# Substitutions in a nanobody modelled against a putative pre-16S rRNA nuclease

The target was a putative pre-16S rRNA nuclease from Candidatus Peribacteria.

Target sequence: MARLLALDIGTKRTGVAYLDDAVGVPLPLDTLQHRSTAALVAQLEQLIRARSIDQLIIGLPLLPSGEEGSQARLVRSVAAEIGSLGLPILLKDERYTTPRGPQSDPDAIAALNLLSTVIPKHQEDC

Starting nanobody, numbered sequentially along the chain: QVQLVESGGGLVQPGGSLRLSCAASGFIFSDYVMSWVRQAPGEGFEWVSSIFDDGDIVDGDSAKGRFTTSRDDAKNTLYLQMSNLQPEDTGVYYCATFSLKLDEPSPYSWGQGTQVTVSS

Modelled complex:
């Protein structure tokens, strides 16, 4: 069974949720505070080791057009560094799973929503 | 099956230069992120740099200003041009590949590595 970590990566804050696939109940974790992508990666490496994480699920915040903006590029740079060290990564499109409108705790909700996307869903209708 | 073969390592003096290559086969090279990772003797792995399928590059702190990563998709080859090498750059340099496409598993493969030794 896999231990999954879902990430909603922002410029200074990263929402985090954890799932042990054998347990099946997602748990929100404390939001990470960081000043740089290097600082975020260092915190993630510690968390990955401490919880024996087998795979990351990372939200990719694409523009409505499907193109990548600066936020998506930030996410990809974090993913490249961690993925290069051998941890499997699954990127998920946040355009269609992100809550609409203001949220009182958007970091916790976004990270939990990413975990729900590892369950099969129907694709875009044409 | 995925194969990655690094080459171009060797013994150099401090301040010297080397160009590493990684020949890739068994996958659609242009679709994958390519990375350099290194390991100094007795230490853990250190990310050096990555180059994305669109050619965009992200460098780790050790690479900034001294190392240049490039790819030639026609030749299925990843390159690392290293300059101003110092003894702390000594280690085994690995080529790694993985996919960062949406909703796809990210298979991961490493090469066997090539030794870089900078002796003073």
């Amino acid at each position: 069974m896999a231990r999954l970590l879902a990430l909603d990566i922002g410029t200074k804050r990263t929402g985090v949720a954890y799932l042990d696939d054998a347990v099946g109940v997602p748990l929100p974790l404390d939001t990470l505070q960081h000043r740089s992508t290097a600082a975020l990666v260092a915190q993630l490496e510690q968390l990955i080791r401490a919880r024996s994480i087998d795979q990351l699920i990372i939200g990719l915040p694409l523009l409505p057009s499907g193109e990548e903006g600066s936020q998506a590029r930030l996410v990809r740079s974090v993913a490249a560094e961690i993925g290069s060290l051998g941890l499997p990564i699954l990127l998920k499109d946040e355009r269609y799973t992100t809550p609409r409108g203001p949220q009182s705790d958007p970091d916790a909700i976004a990270a939990l929503n990413l975990l729900s996307t590892v369950i099969p869903k129907h694709q875009e209708d044409c | 099956q995925v194969q990655l073969v690094e080459s171009g390592g060797g013994l150099v003096q401090p301040g010297g230069s080397l160009r590493l290559s990684c020949a890739a086969s068994g996958f659609i090279f242009s679709d994958y992120v390519m990375s350099w990772v290194r390991q100094a003797p007795g230490e853990g792995f250190e990310w050096v740099s990555s180059i994305f399928d669109d050619g965009d590059i992200v460098d780790g702190d050790s690479a900034k200003g001294r190392f240049t990563t490039s790819r030639d998709d026609a030749k299925n080859t990843l390159y690392l041009q290293m300059s101003n090498l110092q003894p702390e750059d000594t280690g085994v340099y690995y080529c790694a590949t993985f996919s960062l496409k949406l909703d796809e598993p990210s298979p991961y493969s490493w090469g066997q590595g090539t030794q870089v030794t900078v002796s003073s």

All structures and outcomes here were computed, and although plausible, they have not been verified by measurement.

## Y108->R

The substitution Y108->R, in CDR3 of the nanobody, ranked about level with the starting design, which remained the reference. Tyrosine had packed against target S84 and G86 and hydrogen-bonded to the S84 backbone. Arginine kept the packing without the bond. Elsewhere, binder V37 lost contact with target L85, and binder S50 lost its hydrogen bond to S84. Neither hydrogen bond therefore appeared essential.

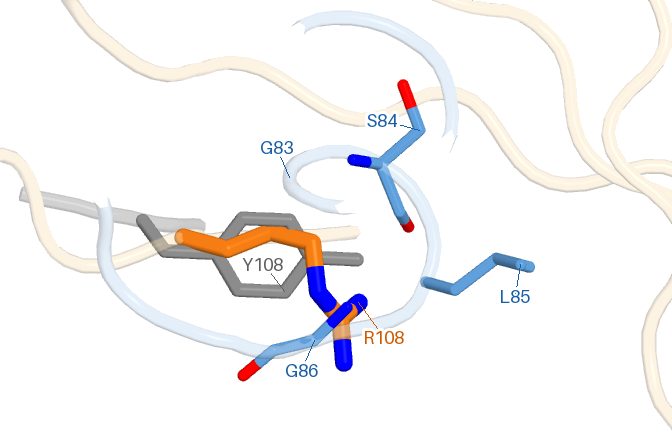
Y108->R beside target S84 and G86, with the old side chain in gray, the new one in orange and target residues in blue. These views use one predicted model apiece and draw its polar contacts as dashes; the text follows the consensus of the predictions, so the two can differ.

## Y108->N

With Y108->N, the variant scored far below the reference. The model could not place it reliably, so its contacts were unknown. Asparagine is much shorter than tyrosine or arginine, and it may have been unable to cover target S84 and G86 as they did.

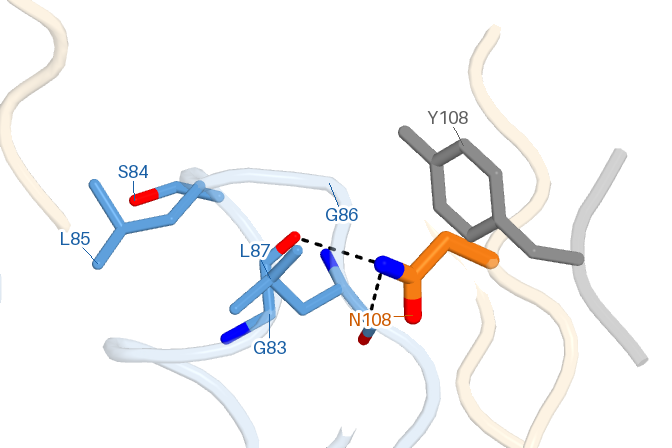
Y108->N near target G83 through L87.

## S50->I

The calculation strongly disfavored S50->I in CDR2. Serine had hydrogen-bonded to S84 on the target helix, whereas the isoleucine variant had no dependable binding mode. Since the R108 variant had lost that bond without penalty, crowding by the larger, branched side chain was the likelier cause.

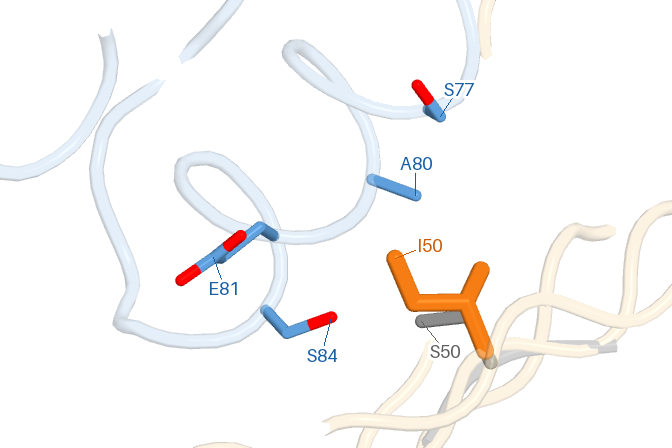
S50->I, superimposed on the reference pose, near target A80, E81 and S84.

## D103->V

D103->V, in CDR3, was predicted to weaken binding greatly. Aspartate had paired its backbone with that of target L91, in a strand, and formed a salt bridge with K92. No convincing complex emerged with valine, which has backbone groups for such pairing but no charge to complement the lysine.

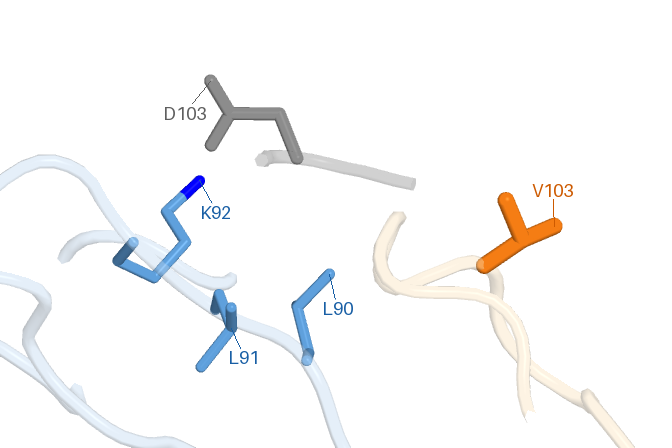
D103->V, superimposed on the reference pose, beside target L90, L91 and K92.

## D103->Q

The D103->Q variant also ranked far lower, and its placement was uncertain. Glutamine can form hydrogen bonds, but it is neutral and longer than aspartate. Polarity alone thus seemed a poor replacement for the salt bridge to target K92.

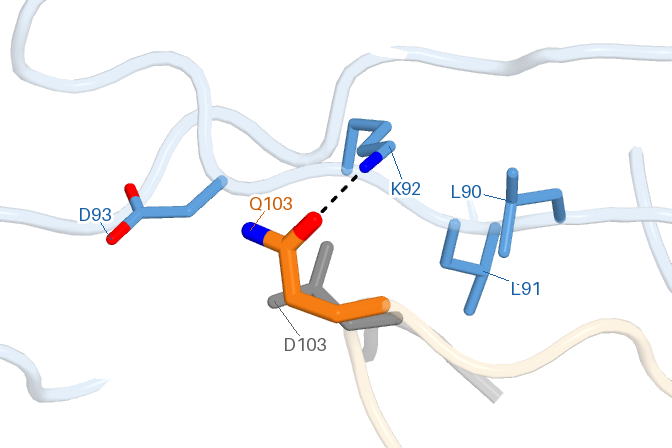
D103->Q beside target L90 through D93.

## E104->F

E104->F, at the next position in CDR3, underperformed badly in silico. Glutamate had only grazed target I89 and L90, and the phenylalanine variant settled into no reliable pose. These sparse contacts did not explain so large a loss.

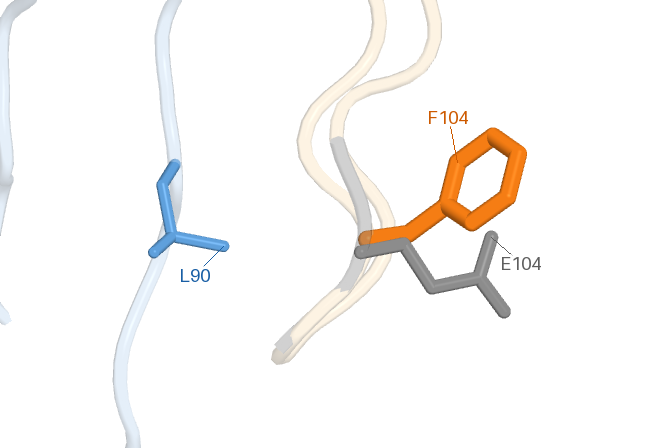
E104->F near target L90.

## F98->Y

Adding a hydroxyl in CDR3 through F98->Y was heavily disfavored. Phenylalanine had rested on A80, G83 and S84, small residues that let a ring lie close to the target helix. With tyrosine, the model lost confidence in the complex, possibly because the hydroxyl lacked room or a hydrogen-bonding partner there.

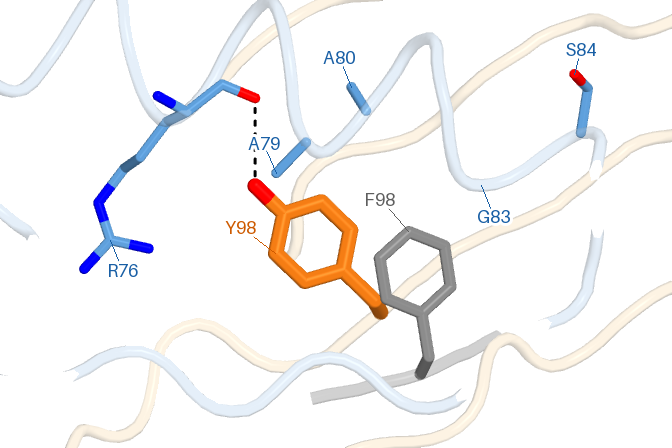
F98->Y near target A80, G83 and S84.

## D56->Y

The CDR2 substitution D56->Y outperformed the reference in silico and was carried forward. Aspartate had made only marginal contact with R73 on the target helix, despite their opposite charges. Tyrosine packed against it. An aromatic ring can lie along an arginine's aliphatic stem or guanidinium group, which probably offered more than a poorly engaged carboxylate.

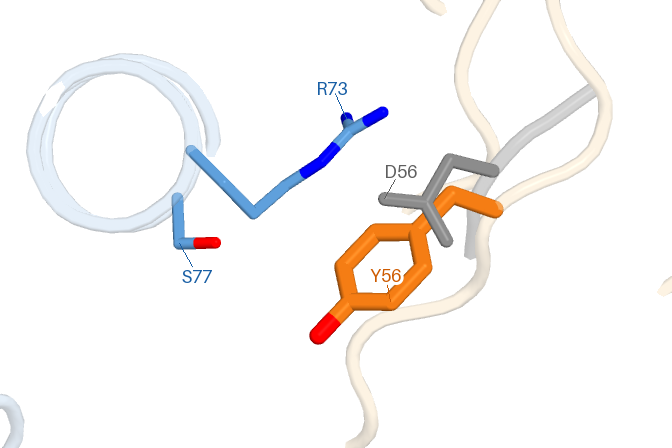
D56->Y near target R73 and S77.

## D103->W

Introduced into the reference now carrying Y56, D103->W scored far below it. No trustworthy arrangement replaced the aspartate's backbone pairing with target L91 and salt bridge to K92. Like valine and glutamine, tryptophan removed the negative charge, and its large surface apparently did not compensate.

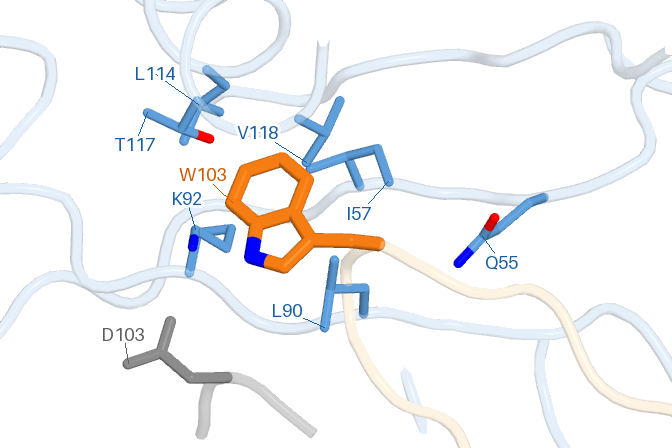
D103->W, superimposed on the reference pose, near target residues including I57, L90 and K92.

## P105->W

P105->W, in CDR3, was predicted to strengthen binding, and this variant became the reference. Proline had scarcely reached target I89 and L90. Tryptophan packed against both and extended to L4, Q55, L56, I57 and P88. Covering this largely hydrophobic patch on the target's strands plausibly accounted for the gain.

The rest of the interface also shifted. Binder F52 gained contact with target S77, binder F98 with I89, and binder L100 with L91. Binder S35 and S50 lost their hydrogen bonds to target S84, and binder V37 no longer met L85.

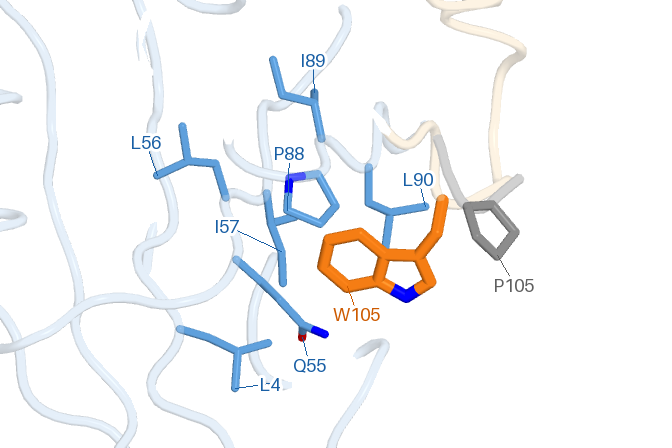
P105->W among target L4, Q55, L56, I57, P88, I89 and L90.

## D103->Y

Against the reference carrying Y56 and W105, D103->Y ranked far lower. Tyrosine preserved the backbone hydrogen bond with target L91 and packed against K92 and D93, but the salt bridge was gone. Backbone pairing and added packing were therefore insufficient. The loss of charge, shared by every replacement tried here, was the simplest explanation.

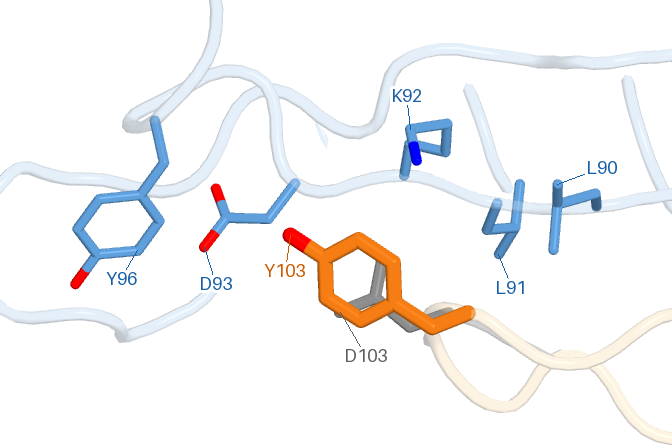
D103->Y near target L91, K92, D93 and Y96.

## L102->Y

A large drop in predicted binding followed L102->Y in CDR3. Leucine had packed against target L60, L91 and K92. Tyrosine retained L60 and L91 but exchanged K92 for D93, while binder F52 lost contact with target S77 and binder F98 with I89. The longer, rigid side chain may have fitted this site less well and displaced the binder.

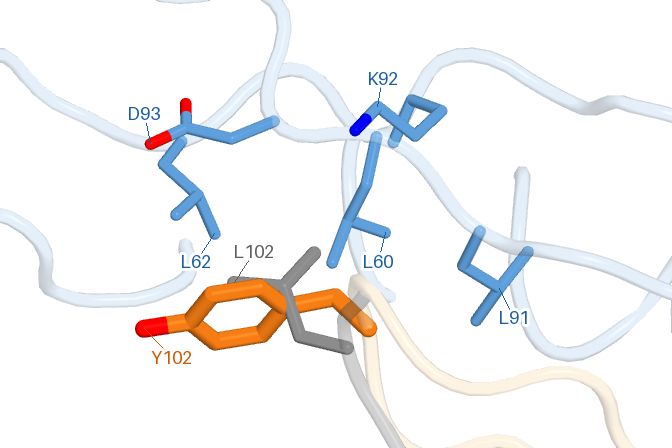
L102->Y near target L60, L91, K92 and D93.

## W105->F

The W105->F variant fell far below the reference in the calculation. Phenylalanine still touched target Q55, P88, I89 and L90, but no longer reached L4, L56 or I57. Aromatic character alone seemed insufficient, and the value of tryptophan probably lay in extending its fused rings to those hydrophobic residues.

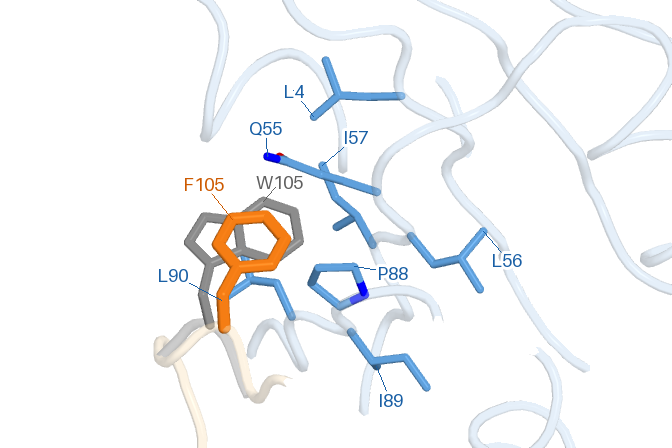
W105->F near target L4, Q55, L56, I57, P88, I89 and L90.

## S106->F

S106->F, also in CDR3, was strongly disfavored. In the reference, serine formed a backbone-to-backbone hydrogen bond with target I89. Phenylalanine lost it and merely brushed P88 and I89. Binder L100 gained packing against target R76 but lost I89, while binder F52 lost A80 and binder F98 lost G83. The bulky ring may have pushed the loop off the strand, with effects reaching the helix.

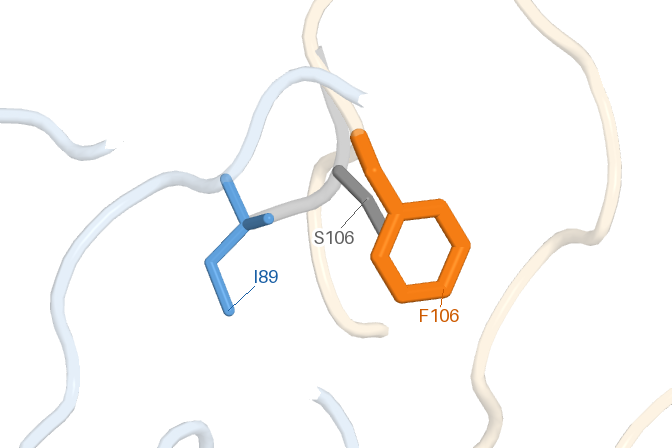
S106->F beside target I89.

## F52->Y

In CDR2, F52->Y ranked far lower than the reference and yielded no credible complex. Phenylalanine had lain against R76, S77 and A80 of the target helix. As at binder position 98, an added hydroxyl was poorly tolerated, perhaps because it would have been crowded or buried without a partner.

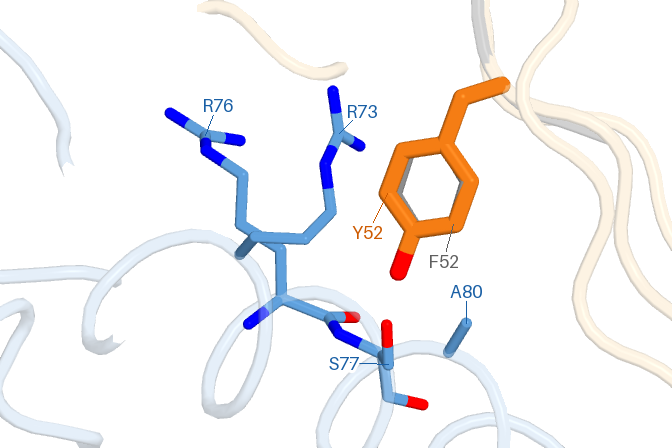
F52->Y, superimposed on the reference pose, near target R76, S77 and A80.

## S50->Y

The S50->Y variant greatly underperformed in silico and could not be positioned with confidence. In this reference, serine had no hydrogen bond to target S84 and only skimmed A80, so there was little direct interaction to lose. Together with the isoleucine result, this suggested limited room at the position.

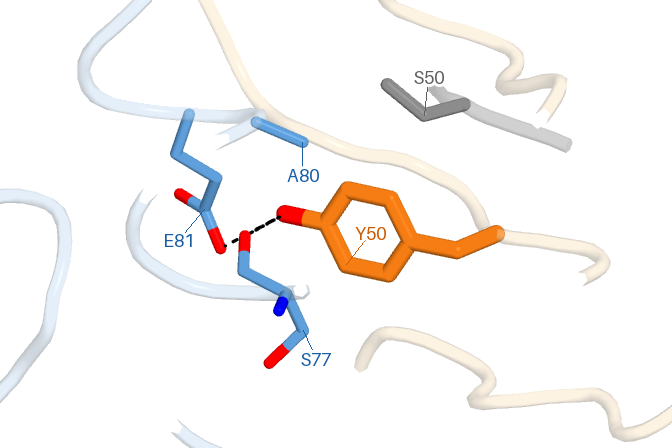
S50->Y near target S77, A80 and E81.

## The resulting design

The best design combined D56->Y and P105->W. It ranked far above the starting nanobody, although its interface was predicted with only moderate confidence.

Final sequence: QVQLVESGGGLVQPGGSLRLSCAASGFIFSDYVMSWVRQAPGEGFEWVSSIFDDGYIVDGDSAKGRFTTSRDDAKNTLYLQMSNLQPEDTGVYYCATFSLKLDEWSPYSWGQGTQVTVSS

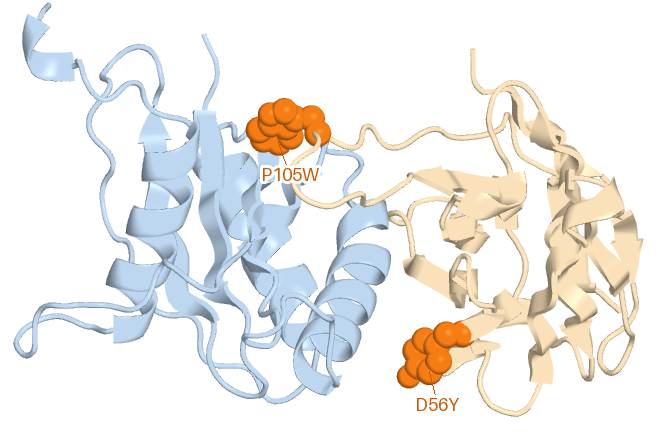
The final complex, with the target in pale blue, the binder in pale orange and the substituted side chains as orange spheres.

## What the predictions favored against this target

The predictions favored a binder that engaged both the target helix from R73 to S84 and the neighboring strands. On the helix, binder Y56 packed against R73, which also formed a salt bridge with binder D54. Phenylalanine was preferred to tyrosine at binder positions 52 and 98, on either side of the contact with A80. A long side chain, tyrosine or arginine, suited position 108 over S84 and G86. Binder V37, W47, V58 and L100 added contacts but were not varied.

On the strands, the calculation favored tryptophan at binder position 105, large enough to reach target L4, L56 and I57. It preferred leucine at 102 against L60 and L91, aspartate at 103 opposite K92, and serine at 106. The backbones of binder residues 103 and 106 paired with target L91 and I89, respectively.

The changes to avoid were neutral replacements for D103, bulk at 50 or 106, tyrosine at 52, 98 or 102, asparagine at 108, and phenylalanine at 104 or in place of W105. Both predicted gains came from placing aromatic rings at lightly engaged positions, but similar changes at 50 and 104 were disfavored. Added size appeared useful only where the target offered both room and a complementary surface.